# Mutating a nanobody against a DksA/TraR zinc finger protein

The binder, a nanobody, covers one face of a helix near the target's N-terminus, together with neighbouring loops and helical segments from later in the chain. The target is a zinc finger DksA/TraR C4-type domain-containing protein from Microbispora.

Target sequence: MAEIRSPRLLMEECRRYTTQLSELRMLLEERLHAARAELDRLRDPYDTYDVAPSAARTRPSAARVRQARLDVAAIEAALERMDRGLYGTCTRCEAFLPLDRLRLAPHVQQCASCAGETRLTA

Starting binder: EVQLLESGGGEVQPGGSLRLSCAASGFTFTTVAMSWYRQAPGKQREWVSVIFLGGPTYYAESVKGRFTISRDNAKNTLYLQMSSLRAEDTAVYYCVRIAFDVRSSDNVIYLYWGQGTLVTVKP

The two are predicted to dock like this:
């Protein structure tokens, strides 16, 4: 974006950010729908897609169900932060997250430094 | 309900410094940017500076190099550090939150204005 020198150029830049955030919300909502469907599929012991009478349905492990729940929760938290105007900031250090990073991974809540530190200590 | 509460205004000698603060609360819509505007006596309100989501900052030419906008996201507080103040900087300074409803199908942008804080640079 060229240098902002007027109220008109300021509002044009604001509209570009608005479009990017709307796209991120749509992406998060699509991913939430998919993640909820996956969780529902894992918790349904009587999936009817298999017509064989002797189909041995292996119950998903507790770890798989737990991970699916965590996936849903992460997306829900990102949407809640967006509704509160906090989306795009690190939950640990409060630094801004670059929009380029959010476009690749819209549910991310920590900067690269805090996310690496958190993983190493977990 | 959105509230913006400015503070830090006052009298200062030319060449002096002040730091304005704006505490923000009550989020209804998604914030795109936070901005400072000012209005000198008898003049129209003019844009001063903006900080966007993601961190980029921009300044009006008249304040570039002298003013610094910043935001403390943990305290939800916007700042304007003013230095090398001149008589022409005398104005009421307004904190502005620029937001939109990310859930709406239109892209209507809303501006939420504070009540302002007076900065007087004595001649």
């Amino acid at each position: 974006m060229a240098e902002i020198r007027s109220p008109r150029l300021l509002m044009e830049e604001c509209r570009r950010y608005t479009t990017q955030l709307s796209e991120l919300r749509m992406l998060l909502e699509e991913r939430l729908h998919a993640a909820r469907a996956e969780l529902d599929r894992l918790r349904d012991p009587y999936d009817t897609y298999d017509v064989a009478p002797s189909a041995a349905r292996t119950r998903p492990s507790a770890a798989r169900v737990r991970q699916a729940r965590l996936d849903v929760a992460a997306i829900e938290a990102a949407l809640e932060r967006m509704d509160r105007g906090l989306y795009g900031t690190c939950t640990r250090c409060e630094a801004f997250l670059p929009l380029d990073r959010l476009r690749l991974a819209p549910h991310v809540q920590q900067c690269a430094s805090c996310a690496g530190e958190t993983r190493l200590t977990a | 309900e959105v509230q913006l509460l400015e503070s830090g205004g006052g009298e200062v000698q030319p060449g002096g410094s002040l730091r304005l603060s704006c505490a923000a609360s009550g989020f209804t819509f998604t914030t795109v940017a936070m901005s400072w505007y000012r209005q000198a006596p008898g003049k129209q309100r003019e844009w001063v500076s903006v900080i966007f989501l993601g961190g980029p900052t921009y300044y009006a030419e008249s304040v570039k190099g002298r003013f610094t906008i910043s935001r403390d996201n943990a305290k939800n507080t916007l700042y304007l550090q003013m230095s090398s103040l001149r008589a022409e900087d005398t104005a009421v300074y307004y904190c502005v939150r620029i937001a939109f409803d990310v859930r709406s199908s239109d892209n209507v942008i809303y501006l939420y204005w504070g009540q302002g804080t007076l900065v007087t640079v004595k001649p």

Every structure and binding outcome here is computed, not measured. Numbering runs sequentially along each chain rather than by an antibody scheme. Each variant mutates the current lead, initially the starting binder, and is compared with it.

## Asparagine in place of Thr28

Q: How does this polar swap in CDR1 fare?

A: It scores far below the current lead. Thr28 only grazes target Asp83, yet the variant has no reliable placement. So faint a contact does not explain the loss.

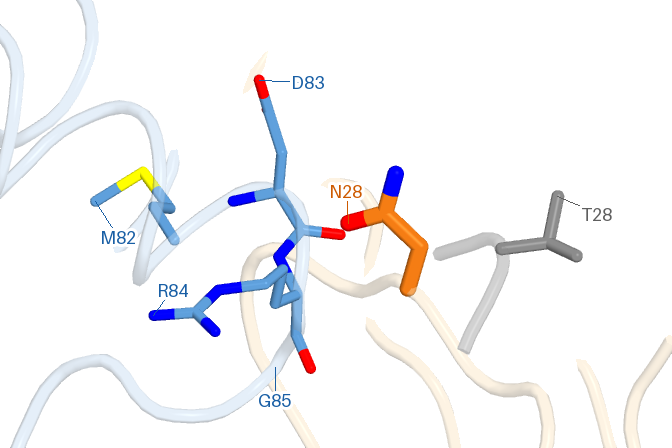
Asparagine (orange) in place of Thr28 (gray), overlaid on the earlier pose near target Met82 to Gly85 (blue). Here and below, any dashes link polar atoms that lie close in one sampled model; only those that persist from model to model count as bonds in the text.

## Phenylalanine in place of Val32

Q: What does an aromatic ring do at this CDR1 position?

A: It is predicted to diminish binding sharply. Val32 rests against target Cys14 and Tyr17, and the variant cannot be placed with confidence. The ring probably crowds the helix.

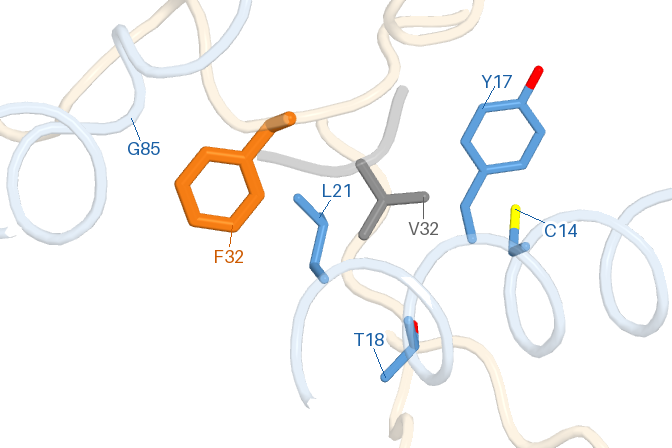
Phenylalanine in place of Val32, overlaid on the earlier pose near target Cys14 and Tyr17.

## Phenylalanine in place of Leu53

Q: What about a ring in CDR2?

A: Predicted affinity is essentially unchanged, and the current lead stays. Phenylalanine keeps leucine's contacts with target Tyr17, Leu21 and Leu99 and adds Tyr87 and Gly88. Touching more residues need not improve a design.

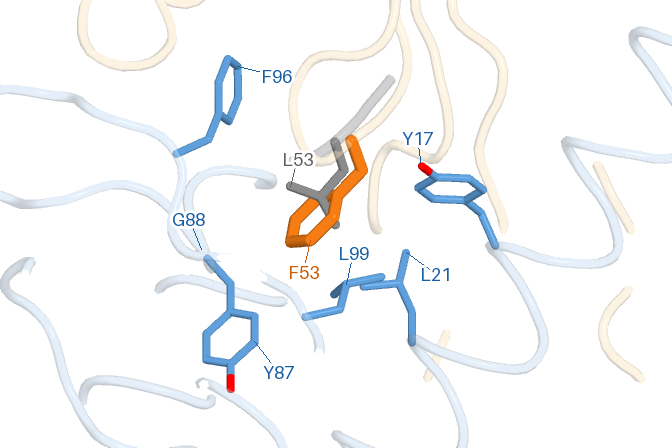
Phenylalanine in place of Leu53, among target Tyr17, Leu21, Tyr87 and Leu99.

## Glutamine in place of Ile51 and Phe100, tyrosine in place of Phe52

Q: What happens when CDR2 and CDR3 become more polar?

A: The variant is predicted to bind far worse, with no dependable pose. In the current lead, Ile51 meets target Phe96, while Phe52 and Phe100 lie along the helix. Burying polar groups may be costly, but no single mutation can be blamed.

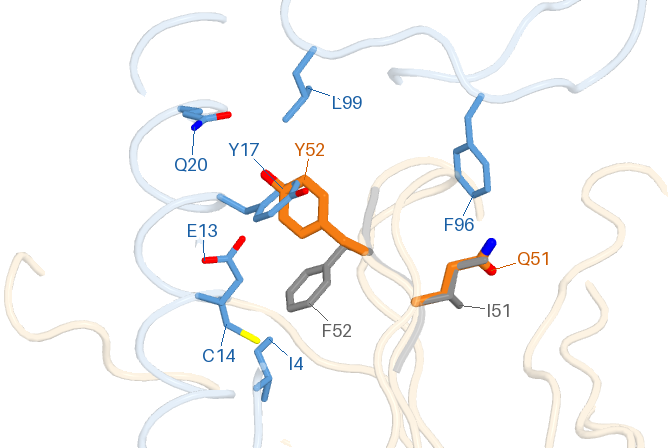
Tyrosine in place of Phe52 and glutamine in place of Ile51, overlaid on the earlier pose near target Tyr17 and Phe96.

## Valine in place of Gly54

Q: How does adding a side chain here in CDR2 turn out?

A: Predicted affinity is lower. Gly54 skims target Phe96 and Leu97, and with valine the pose becomes uncertain. Branching right beside the backbone may fit poorly.

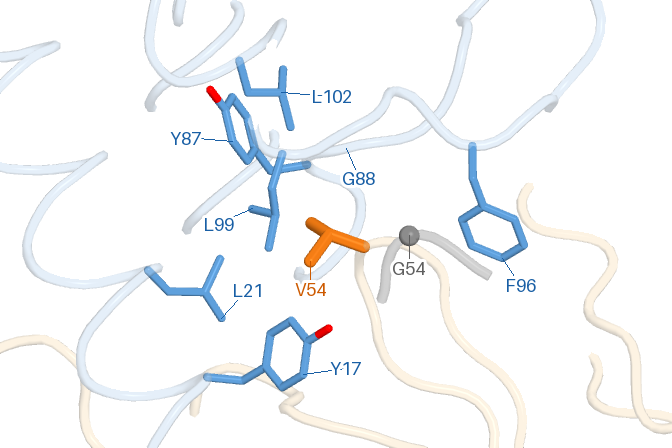
Valine in place of Gly54, near target Tyr17, Phe96 and Leu99.

## Asparagine in place of Phe27, tyrosine in place of Val32, tryptophan in place of Ile109

Q: What do these CDR1 and CDR3 mutations do together?

A: The predicted effect is strongly negative, and no clear pose emerges. Phe27 brushes target Arg84, Val32 meets the helix, and Ile109 contacts target Met11, Cys14 and Arg15. Tyrosine may crowd position 32 as phenylalanine seems to, though its share is unknown.

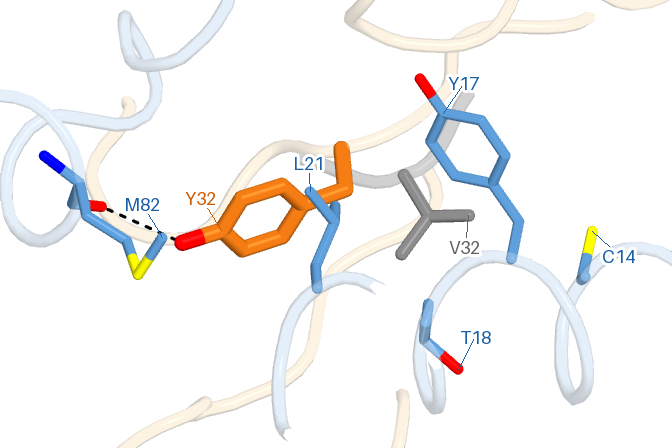
Tyrosine in place of Val32, near target Cys14, Tyr17 and Thr18.

## Glutamate in place of Phe52

Q: How does this CDR2 position respond to a charge?

A: The variant scores far below the current lead and lacks a convincing pose. Phe52 nestles among target Ile4, Leu10, Glu13, Cys14 and Tyr17. Glutamate would probably bury a negative charge in a largely nonpolar patch, next to another acid.

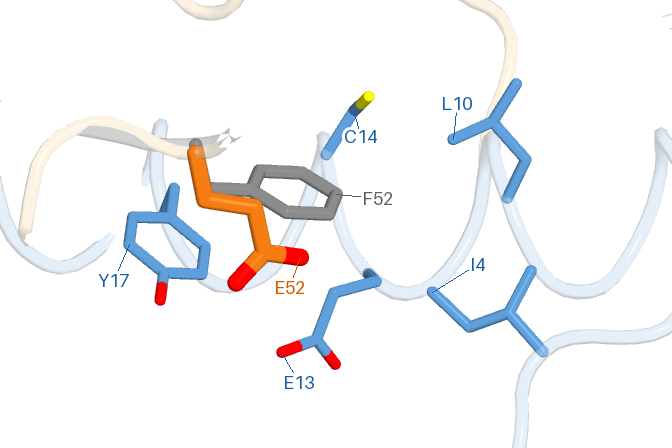
Glutamate in place of Phe52, overlaid on the earlier pose near target Leu10, Glu13 and Tyr17.

## Arginine in place of Thr31, tyrosine in place of Phe52, alanine in place of Gly55

Q: What comes of enlarging these CDR1 and CDR2 residues?

A: Predicted affinity is much lower, and the placement is unreliable. Thr31 lightly touches target Leu21 and Gly85, as Gly55 does target Phe96. Tyrosine's hydroxyl may disturb the packing at position 52, but either other mutation could be responsible.

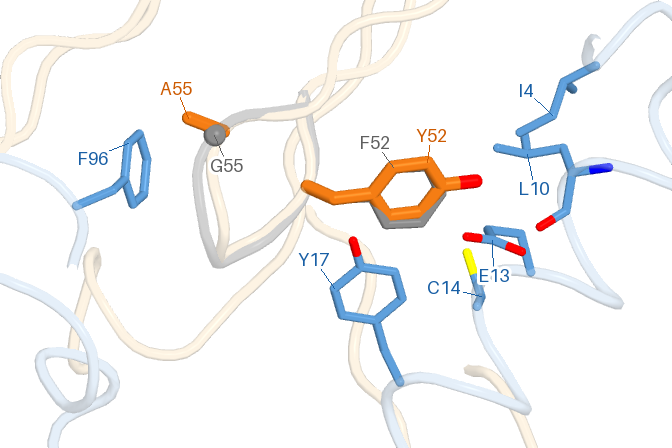
Tyrosine in place of Phe52 and alanine in place of Gly55, overlaid on the earlier pose near target Tyr17 and Phe96.

## Tyrosine in place of Phe52, serine in place of Tyr58, threonine in place of Phe100

Q: How do these hydroxyl-bearing residues fare in CDR2 and CDR3?

A: They are predicted to diminish binding greatly, leaving no trustworthy pose. Besides altering Phe52, the variant removes the ring of Tyr58 from target Ile4 and that of Phe100 from target Thr18 and Leu21. Lost packing is plausible, although the effects cannot be separated.

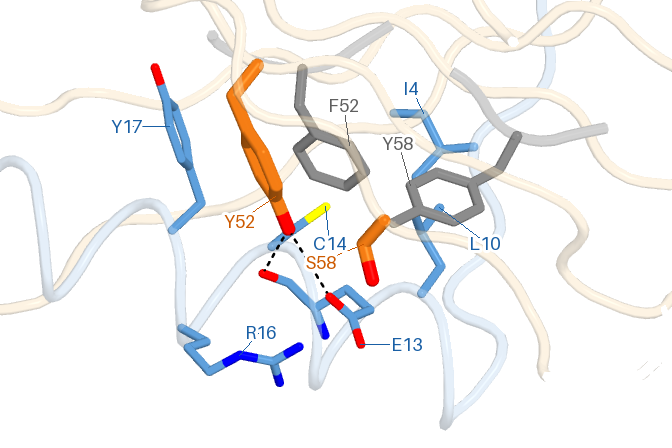
Tyrosine in place of Phe52 and serine in place of Tyr58, near target Ile4, Glu13 and Tyr17.

## Serine in place of Leu53

Q: What does a small polar residue do here in CDR2?

A: The predicted effect is strongly negative. Leucine contacts target Tyr17, Leu21 and Leu99, whereas the serine variant has no settled pose. Since phenylalanine is tolerated, the site seems to need hydrophobic bulk.

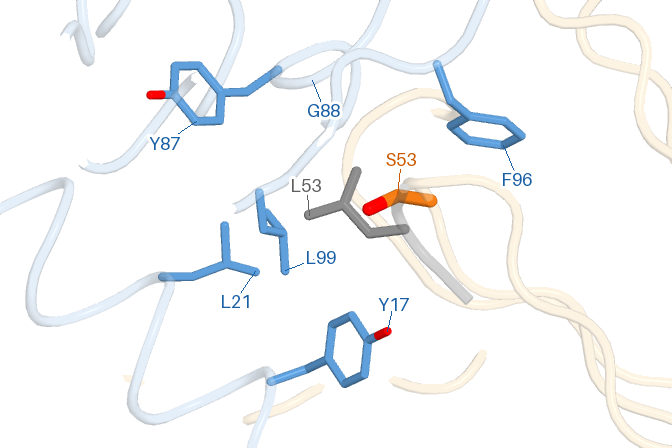
Serine in place of Leu53, overlaid on the earlier pose near target Tyr17, Leu21 and Leu99.

## Leucine in place of Phe52

Q: How does an aliphatic side chain compare with this CDR2 ring?

A: It is predicted to bind much worse, with an uncertain pose. Leucine is hydrophobic too, but probably cannot match the flat ring's fit between target Leu10 and Tyr17.

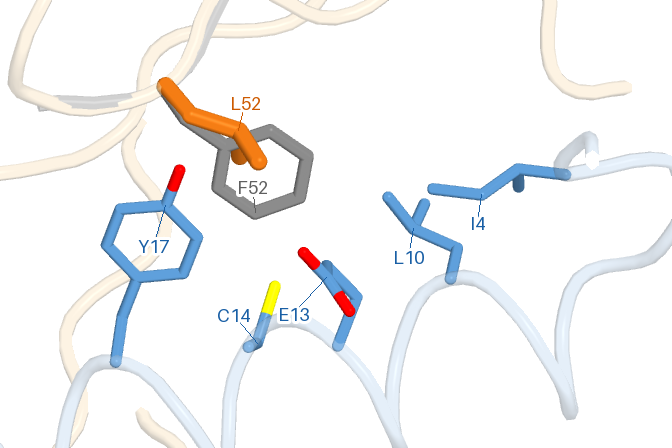
Leucine in place of Phe52, overlaid on the earlier pose near target Leu10, Cys14 and Tyr17.

## Valine in place of Phe52

Q: And a shorter, branched side chain?

A: This scores far below the current lead, without a reliable pose. Valine likely leaves much of the space around target Leu10, Cys14 and Tyr17 empty.

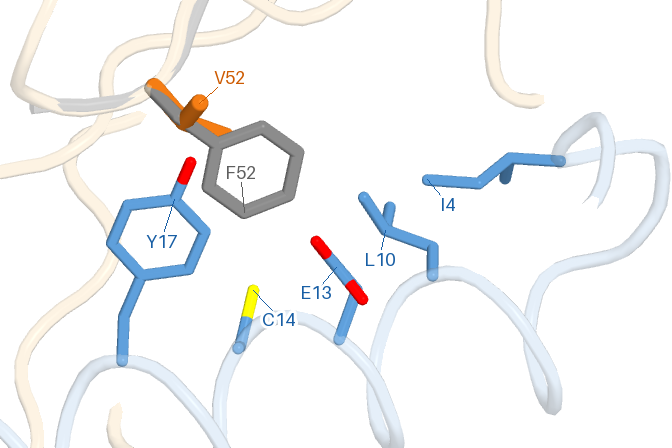
Valine in place of Phe52, overlaid on the earlier pose near target Leu10, Cys14 and Tyr17.

## Isoleucine in place of Val32, phenylalanine in place of Gly54, glycine in place of Ser104

Q: What follows from one mutation in each CDR?

A: The combination is predicted to boost binding and becomes the current lead. Where Gly54 hardly reached the target, Phe54 lies against target Tyr17, Leu99 and Leu102. Ile32 keeps target Cys14 but loses Tyr17, and binder Thr30 gains target Leu21. Position 104 makes no lasting contact before or after. The new ring may fill a hydrophobic patch that valine fits poorly, but no variant isolates its contribution.

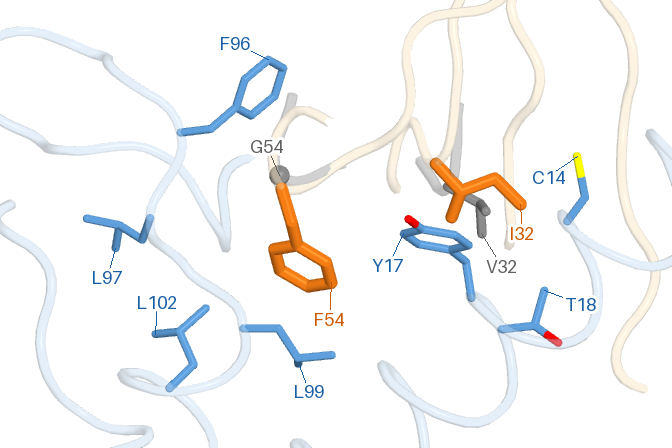
Phenylalanine in place of Gly54 and isoleucine in place of Val32, near target Cys14, Tyr17, Leu99 and Leu102.

## Leucine in place of Ile109

Q: What does moving a side-chain branch in CDR3 do?

A: Predicted affinity is higher, so this variant becomes the current lead. Leucine retains target Met11, Cys14 and Arg15 while giving up Thr18. Binder Ile32 now meets target Tyr17 and Thr18, and framework Tyr37 hydrogen-bonds to the backbone of target Ser6. Leucine's shape may let the whole nanobody seat more snugly.

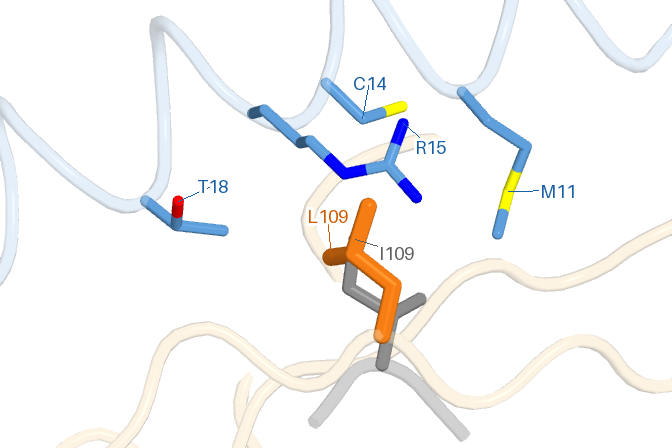
Leucine in place of Ile109, beside target Met11, Cys14, Arg15 and Thr18.

## Valine in place of Phe100

Q: How does a smaller hydrophobic residue fare here in CDR3?

A: It is predicted to bind far worse. Phe100 spans target Thr18 and Leu21, but valine reaches only Thr18. The pose shifts, and the contacts just gained by binder Ile32 and Tyr37 disappear. New ones, including a salt bridge from binder Arg103 to target Glu29, apparently do not compensate.

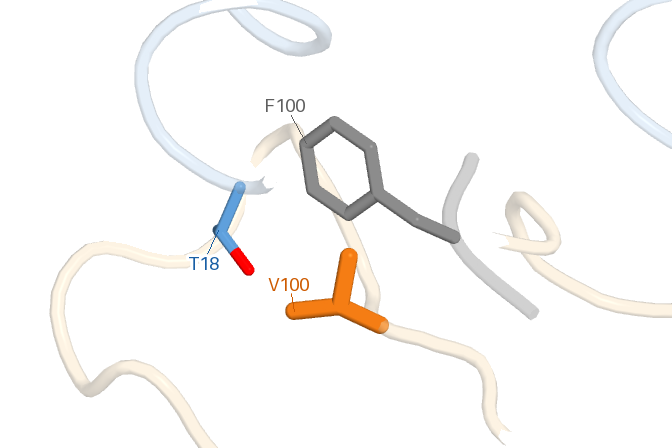
Valine in place of Phe100 beside target Thr18, with the old binder overlaid on the new pose.

## Valine in place of Leu109

Q: What is the effect of shortening this CDR3 side chain?

A: Predicted affinity is much lower. Leucine sits against target Met11, Cys14 and Arg15, whereas valine merely grazes Met11 and Thr18, suggesting it is too short. Binder Ile32 and Tyr37 again lose their recent gains. Binder Arg103 pairs with target Asp83 but also approaches the target's like-charged Arg25.

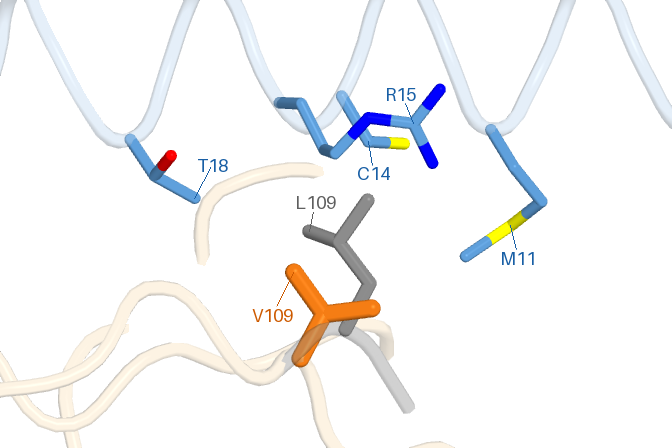
Valine in place of Leu109, near target Met11, Cys14, Arg15 and Thr18.

## Valine in place of Gly55

Q: How does this CDR2 position respond to a side chain?

A: The variant scores far below the current lead. Both residues only brush target Phe96, so local contacts do not explain the drop. Binder Ile32 loses target Tyr17 and binder Tyr37 loses its hydrogen bond, while binder Lys64 gains a salt bridge to target Glu3. The loop may need glycine's backbone freedom.

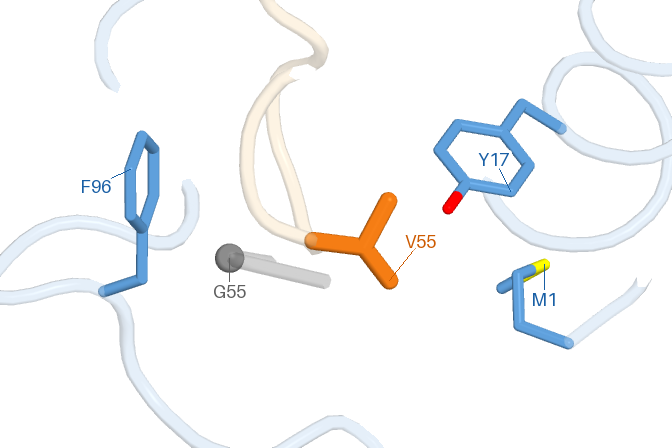
Valine in place of Gly55, with target Met1, Tyr17 and Phe96.

## The resulting design

The best design carries isoleucine in place of Val32, phenylalanine in place of Gly54, glycine in place of Ser104 and leucine in place of Ile109. It is predicted to bind far better than the starting binder, with moderate confidence in the modelled interface.

Final binder: EVQLLESGGGEVQPGGSLRLSCAASGFTFTTIAMSWYRQAPGKQREWVSVIFLFGPTYYAESVKGRFTISRDNAKNTLYLQMSSLRAEDTAVYYCVRIAFDVRGSDNVLYLYWGQGTLVTVKP

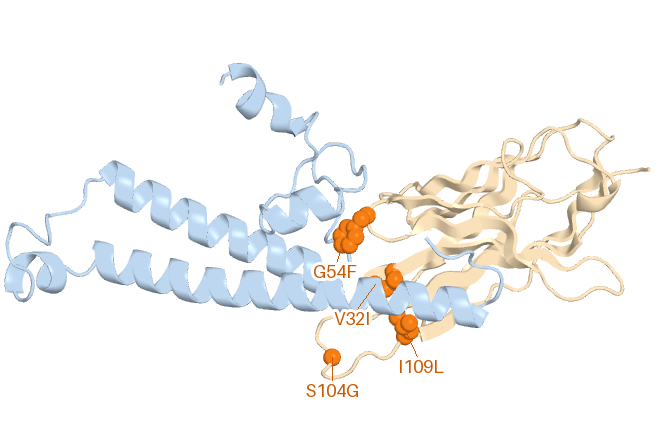
The final complex, with the target pale blue, the binder pale orange and the mutated side chains as orange spheres.

## What this target wants

The predictions favor closely fitted hydrophobic side chains along the target helix from Leu10 to Leu21. On the binder, that means phenylalanine at 52 and 100, leucine at 109, valine or isoleucine at 32, and leucine or phenylalanine at 53. Phenylalanine at 54 extends the interface to target Leu99 and Leu102, though its support comes from a combined variant.

They disfavor rings at 32, serine at 53, valine at 54, 100 or 109, and every tested replacement of Phe52. They also favor keeping binder Thr28 and Gly55, despite their faint contacts. New salt bridges at the edge do not appear to make up for lost packing on the helix.